Engineer: The site on this Thermoproteota phosphoribosylaminoimidazole-succinocarboxamide synthase mixes greasy side chains, charged groups and exposed backbone. How can a 75-residue minibinder cover the first while finding partners for the others?

The target sequence is: MGLKLIYEGKSKLVYDVGGDELILEFKDDVTAMDGLYKSSVVGKGVLNARVSAYLFELVERAGVRTHYLSYDGGRRLLVRKLSMIPLEVIVRNYAYGSLLKRMPLYKQLQKLEPPIIEFHYKDDSLHDPLIIAEDALAVGLLTKEELNHIIKTTLKINEVLSNVFKERGLKLVDMKVEFGRAKDGELLLADEITGDSFRVLDGNGDHLDKEVFRKTKDVNLMIKAYVKLCKALGLDVSDVVSG

The starting binder is: MMTLDELIERLYRRFPRLRDGPDGEEFREILRRYFFRGRPGYRDLVRFLRRRGVDVDEFIIFILLMRRLRPHLRR

Predicted starting complex, target first:
Amino acid sequence: MGLKLIYEGKSKLVYDVGGDELILEFKDDVTAMDGLYKSSVVGKGVLNARVSAYLFELVERAGVRTHYLSYDGGRRLLVRKLSMIPLEVIVRNYAYGSLLKRMPLYKQLQKLEPPIIEFHYKDDSLHDPLIIAEDALAVGLLTKEELNHIIKTTLKINEVLSNVFKERGLKLVDMKVEFGRAKDGELLLADEITGDSFRVLDGNGDHLDKEVFRKTKDVNLMIKAYVKLCKALGLDVSDVVSG
Amino acid sequence: MMTLDELIERLYRRFPRLRDGPDGEEFREILRRYFFRGRPGYRDLVRFLRRRGVDVDEFIIFILLMRRLRPHLRR
């Protein structure tokens, strides 16, 4: 049984395992500012795989269809092969980050009711520009039915995750999700659900996500935040934290 | 539907070095924790496989590709 590396991204390695599945291997690498800041910290890949597996299983129990199939207990997920839609879908519960820069009438951490959904076209050379939903329809990236499904599904994921975090004294600020098409055309939630892809605050207002690295450029502070996130979710961290 | 004992027999056929030692009950308990309890099953499994001379990646990938086992295993 051989693994064939078919893609290496900033945060994951992708292996073809023969058939309709892929293995995603989460890396210890950390990047920010479109790759300007790069580092690595032992344990990041394991914690991200573990959080992602837990949260995929959680949203699946709530009826969300995902690419997730299995988790090895380390840093690998088994997932379905999909034709990835080159869109980032962002849902925002509180005003933060780039939203504040483009719309200065928002106050930082102003609650957004209803949540705001925005789309970004995935293109590294263009730095993943904001687009409107009509762009995705006009260029044929999505049908109207697919757009409506993505919006509905993203709001469902947001509700489920916001509630789980709230039960643990945490506040989900915003998150990015991605979708792909299975061979039969079914839309599935894909990529990952981790502190690399969402922002979450604890009861003290401290980030338990990659914003720690973006602000401090200190991977040791970031990994401590990721450990705290995993503990808050009730996930084992003993294989990452020396004990 | 597959029991843990049936899975262990499939694993013994694929990875015969697991069968050679006196540690059958230890292996069963490690797999039980890995599949049903979540803690600290992965680390213990890796350590056990290394002690037995089994390729960890090959074993774990074999288990991953049997993804349906999680919802179909009984104790």

Analyst: Every structure and outcome here is computed, not measured.

Engineer: In the binder's last helix, Leu64 rests on target Ser70, Tyr71 and Asp72, and Leu65 on Val17 and Leu78. Binder Leu69, in the tail, has no steady contact. Could L64M/L65R/L69Y give a tighter hold?

Analyst: Yes, a tighter predicted hold, making this the best design so far. Met64 additionally reaches target Ile23 and Leu78, and its backbone hydrogen-bonds to Ser70. Binder Arg65 bonds to the backbone of Val17 and Gly18 and forms a salt bridge with Glu21, which Tyr69 grazes. Wider nonpolar coverage and new polar partners probably help, though the credit is shared.

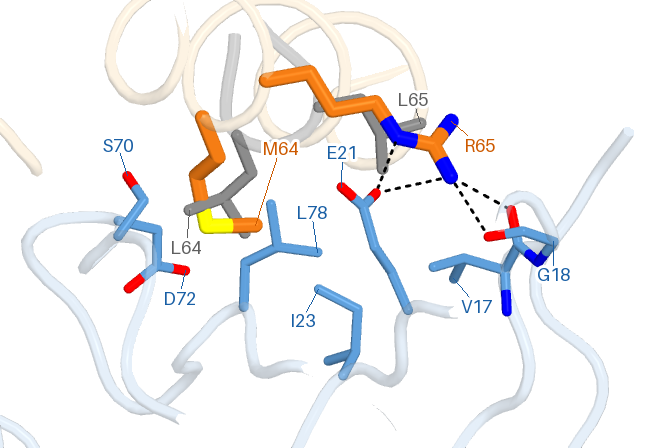
L64M/L65R near target Val17, Glu21, Ile23 and Leu78, with old side chains gray, new ones orange and target residues blue. Dashes in these pictures mark polar contacts in a single prediction; the text follows the consensus of the predictions, so the two can differ.

Engineer: Binder Arg68 lies against target Leu69, and Tyr69 skims Glu21. With R68N/Y69H, would the binder hold more firmly?

Analyst: No, less firmly, by prediction. The pose shifts, Asn68 only brushes target Ser70, His69 barely reaches target Glu57 and Tyr68, and Met64 stops packing against Ser70. The shorter side chains may support the tail less well.

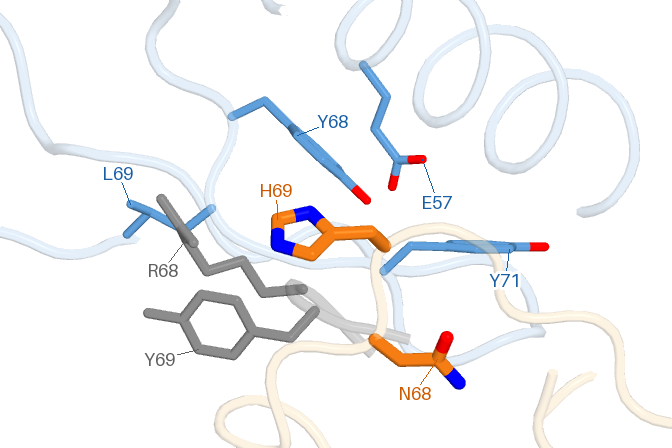
R68N/Y69H near target Glu57, Tyr68 and Leu69, with the old binder laid onto the new pose.

Engineer: Binder Asp57 pairs with target Arg76 and touches Leu3, Ile60 sits on Asp72, and Ile61 on Leu3. Assess whether D57N/I60E/I61R damages binding.

Analyst: It does; predicted binding suffers badly, and no reliable pose emerges. Plausibly, neutralising Asp57 forfeits the salt bridge, Glu60 repels target Asp72, and Arg61 puts charge on a greasy patch.

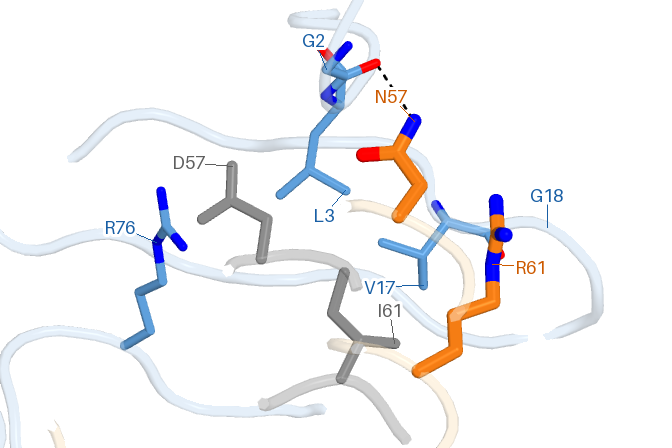
I61R/D57N near target Leu3, Val17 and Arg76.

Engineer: Binder Arg39, in a loop, grazes target Arg50, Tyr71, Gly73, Asp236 and Asp239, while Ile61 touches Leu3. Does R39P/I61L make a weaker binder?

Analyst: Not weaker; stronger in the prediction, and both replacements carry forward. Pro39 settles against target Arg50, Tyr71 and Gly73, and Leu61 contacts Val17. Proline may stiffen the loop and removes a positive charge near Arg50, but leucine could contribute too.

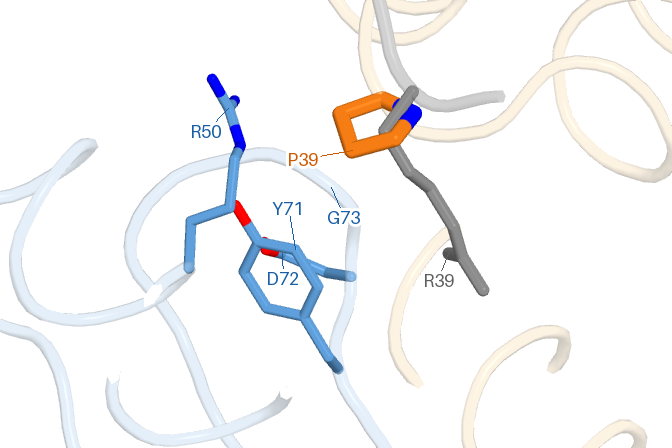
R39P near target Arg50, Tyr71 and Gly73.

Engineer: Binder Tyr34 lies on target Asp72 and hydrogen-bonds to its backbone. Arg68 now forms a salt bridge with Glu21 and touches Leu69. Would one expect Y34R/R68Y to bind less well than the best design so far?

Analyst: Yes, weaker binding is predicted. Neither new residue finds a steady partner, the pose moves, and binder Pro40, Tyr42 and Met64 each lose a contact. Giving up two polar anchors probably unsettles the rest.

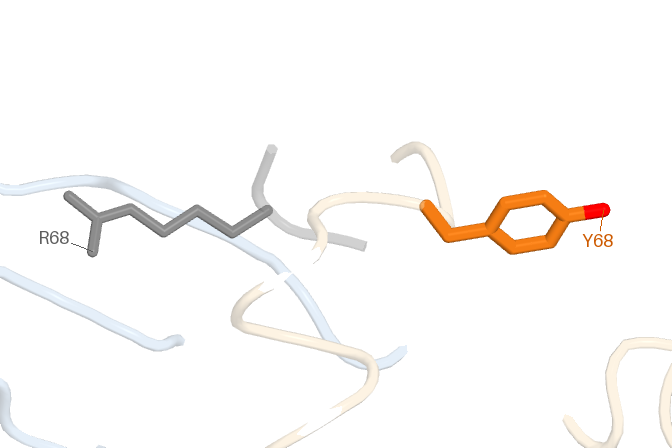
R68Y, with the old binder laid onto the new pose and no target residue close enough to draw.

Engineer: Binder Pro39 meets target Arg50, Tyr71 and Gly73. Met64 spans Ile23, Ser70 through Asp72, Leu77 and Leu78, and Arg65 holds Val17, Gly18 and Glu21. Is P39R/M64L/R65L affinity-enhancing, reducing or neutral?

Analyst: Strongly affinity-reducing, as modelled. These reversions place Arg39 near the like charge of target Arg50, pull position 64 back from Ile23, Leu77 and Leu78, and leave Leu65 touching only Leu78. That suggests the earlier gains owe much to this trio collectively.

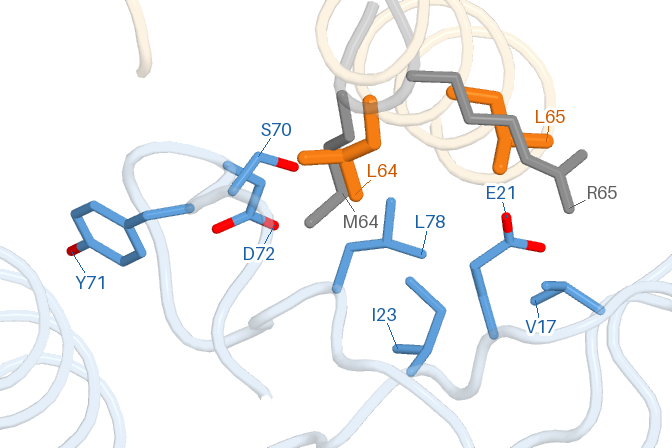
M64L/R65L near target Val17, Glu21, Ile23 and Leu78.

Engineer: From those same Pro39 and Met64 contacts, could P39E/M64T tighten the hold?

Analyst: No, the computed hold is far looser, and the pose shifts. Binder Glu39 does form a salt bridge with target Arg50. Thr64 keeps the backbone bond to Ser70 but packs against only Ser70 and Asp72. The new charge pair apparently cannot offset the losses, perhaps because threonine is too short for the hydrophobic patch.

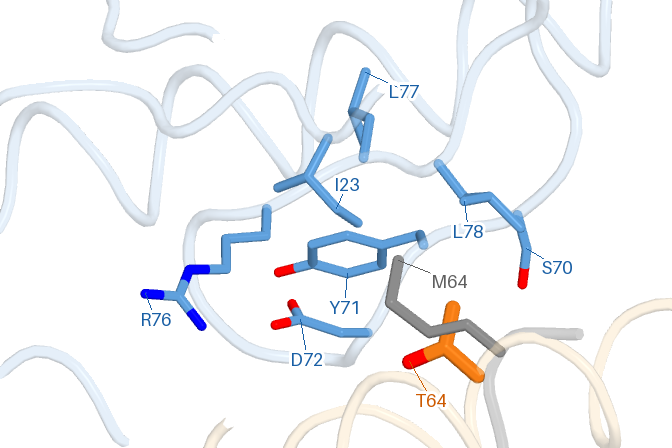
M64T near target Ile23, Ser70, Asp72 and Leu78.

Engineer: Binder Tyr34 bonds to the target's Asp72 backbone, and Met64 stretches from there to Ile23 and Leu78. Would Y34L/M64V hold more firmly?

Analyst: No, much less firmly in the prediction, with no trustworthy pose. Leucine lacks tyrosine's hydroxyl, while valine is short and less comfortable in a helix. Either could be responsible.

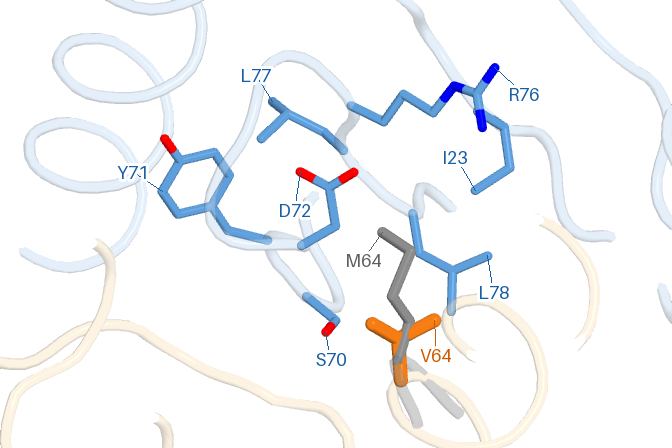
M64V near target Ile23, Asp72 and Leu78.

Engineer: Take Tyr34 on target Asp72 again, with Pro39 against Arg50, Tyr71 and Gly73. Does Y34W/P39E damage binding?

Analyst: It does; modelled binding suffers. In a shifted pose, Trp34 only skims target Asp72 and Gly73, and Glu39 has no steady partner. Binder Tyr69 gains contacts, but Met64 leaves Ile23. An aromatic ring at 34 seems insufficient by itself, and the Glu39 salt bridge is not dependable.

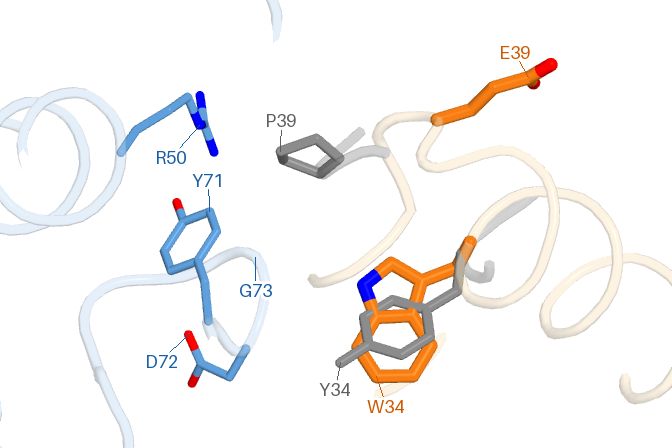
Y34W/P39E near target Arg50, Tyr71, Asp72 and Gly73.

Engineer: Binder Gly38 has no steady contact, and Pro40 touches target Asp236. Tyr42, in the following helix, covers Asp72, Gly73 and Gly74 and hydrogen-bonds to Asp72. Does G38E/P40N/Y42F weaken the binder?

Analyst: No, it is predicted to be stronger and becomes the best design so far. Phe42 covers the same loop without the hydrogen bond, Asn40 grazes target Asp236, Ser238 and Asp239, and Glu38 stays unengaged. Binder Arg37 gains a salt bridge with target Glu57, and Pro39 trades Arg50 for Asp236. The benefit may come from a reshaped binder loop.

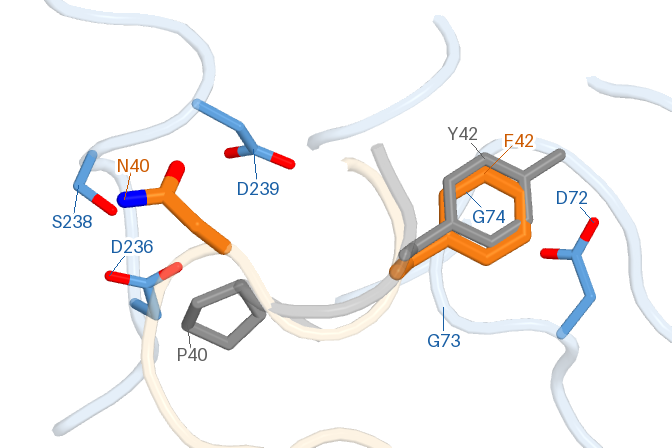
Y42F/P40N near target Asp72, Gly73, Gly74 and Asp236.

Engineer: With Phe42 over that glycine-rich target loop and Met64 on the neighbouring strands, should we expect F42R/M64F to bind less well?

Analyst: Yes, far weaker binding is predicted. Yet Arg42 forms a salt bridge and backbone hydrogen bond with target Asp72, and Phe64 keeps broad coverage. The backbone bond to Ser70 disappears, as does Arg68's pairing with Glu21. A rigid ring may fit worse than flexible methionine, but the contacts hardly explain so large a drop.

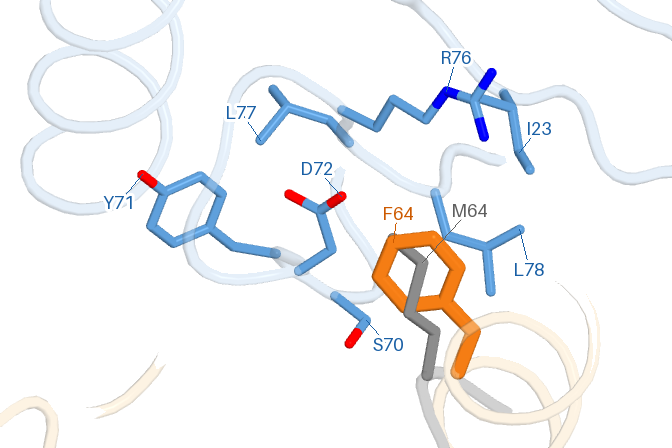
M64F near target Ile23, Ser70, Arg76 and Leu78.

Engineer: Binder Met2, near the amino terminus, and Leu11, in the first helix, have no steady target contact. How would you categorise M2I/L11V?

Analyst: Affinity-enhancing, by prediction, so both carry forward. Neither new residue engages the target, but binder Tyr69 now lies against target Glu57 and Glu60 and hydrogen-bonds to Arg61. The effect is presumably indirect, and the contacts do not show how it arises.

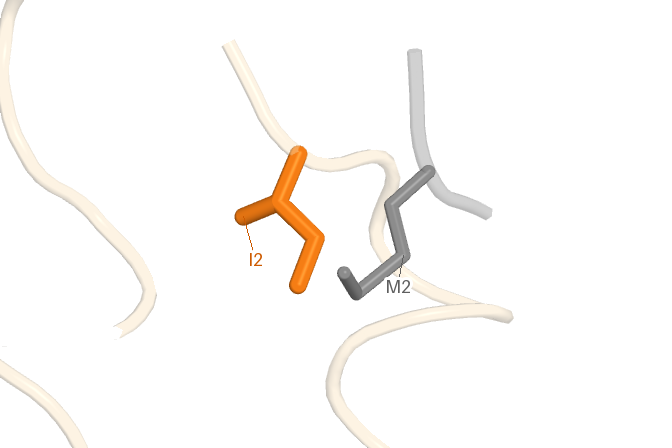
M2I, with the old binder laid onto the new pose and no target residue within drawing range.

Engineer: Binder Asp57 pairs with target Arg76, and Pro71 rests on target Glu60. Could D57E/P71R give a tighter hold?

Analyst: No, a looser predicted hold. The binder's new Glu57 preserves the salt bridge, but Arg71 finds no steady partner, and Tyr69 loses target Glu57, Glu60 and Arg61. Proline may have been keeping the tail in position.

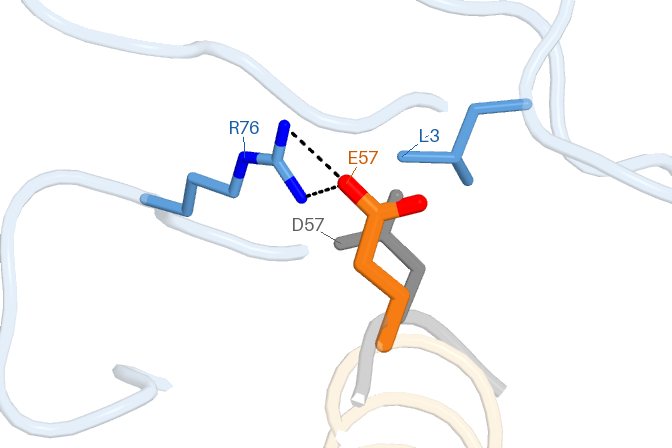
D57E near target Leu3 and Arg76.

Engineer: Binder Phe42 covers target Asp72 through Gly74, and Leu61 touches Val17. Would F42M/L61I hold more firmly?

Analyst: No, less firmly, as computed. Met42 misses target Gly74, and Ile61 returns to Leu3 in place of Val17. A flat ring probably suits the glycines' exposed backbone better, though the two effects cannot be separated.

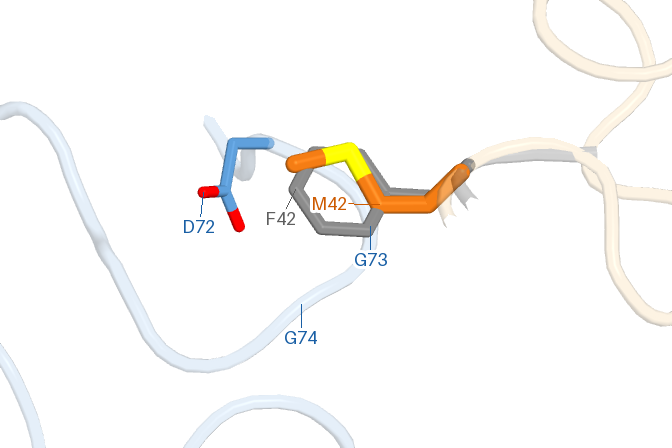
F42M near target Asp72, Gly73 and Gly74.

Engineer: Binder Pro39 touches target Asp236, and Arg68 pairs with Glu21. Tyr69 engages target Glu57, Glu60, Arg61 and Tyr68, with a backbone bond to Leu69. Assess whether P39K/R68Y/Y69V damages binding.

Analyst: It does; predicted binding suffers. Lys39 touches target Ser238, while the binder's Tyr68 and Val69 make no steady contact. The tail loses both a charge pair and a large contact surface, the likely cause.

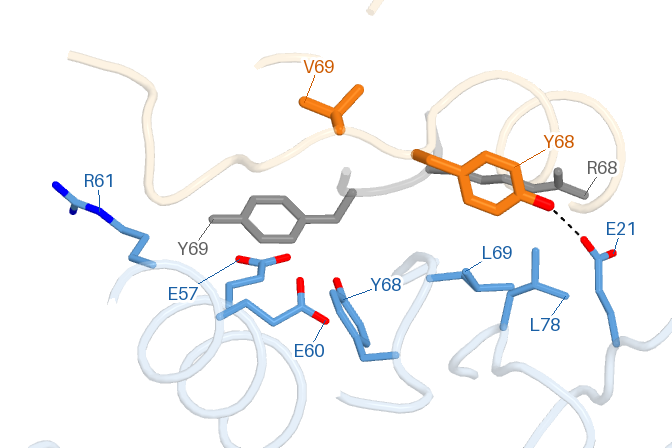
Y69V/R68Y near target Glu21, Glu57, Glu60 and Arg61.

Engineer: Which design is best overall?

Analyst: The one reached with M2I/L11V, which also carries G38E/R39P/P40N/Y42F/I61L/L64M/L65R/L69Y. It has a confidently modelled interface and is predicted to bind far better than the start.

Its sequence is: MITLDELIERVYRRFPRLRDGPDGEEFREILRRYFFREPNGFRDLVRFLRRRGVDVDEFILFIMRMRRYRPHLRR

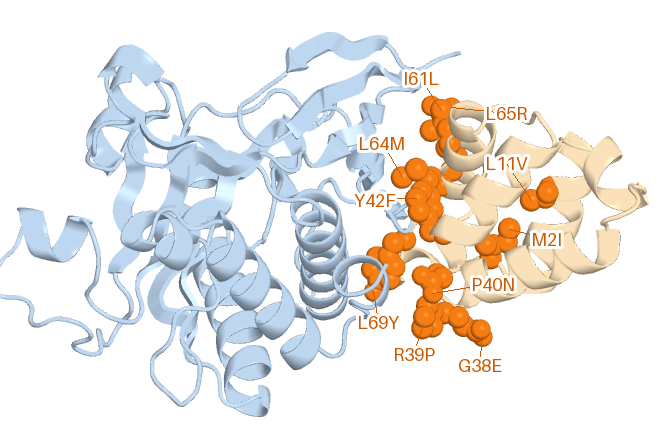
The final complex, with the target pale blue, the binder pale orange and side chains that differ from the start as orange spheres.

Engineer: What does this target want from a binder?

Analyst: The predictions favor a nonpolar centre ringed by polar anchors. On the binder, that means long, flexible Met64 across target Ile23, Leu77 and Leu78, Leu61 against Val17, and Ile60 against Asp72. The target's Asp72 loop suits Tyr34 as a hydrogen-bond donor and Phe42 as a flat cover, with Pro39 nearby.

Around the edge, they favor binder Asp57 facing target Arg76, Arg65 and Arg68 facing Glu21, and Arg37 facing target Glu57. In the tail, Tyr69 and Pro71 lie along the target helix bearing Glu60.

They disfavor short or rigid replacements at binder position 64, charges at 39, 42, 60 and 61, and removing the polar anchors, even when a new salt bridge appears elsewhere. Every design changes several residues together, so these single-position preferences remain inferences.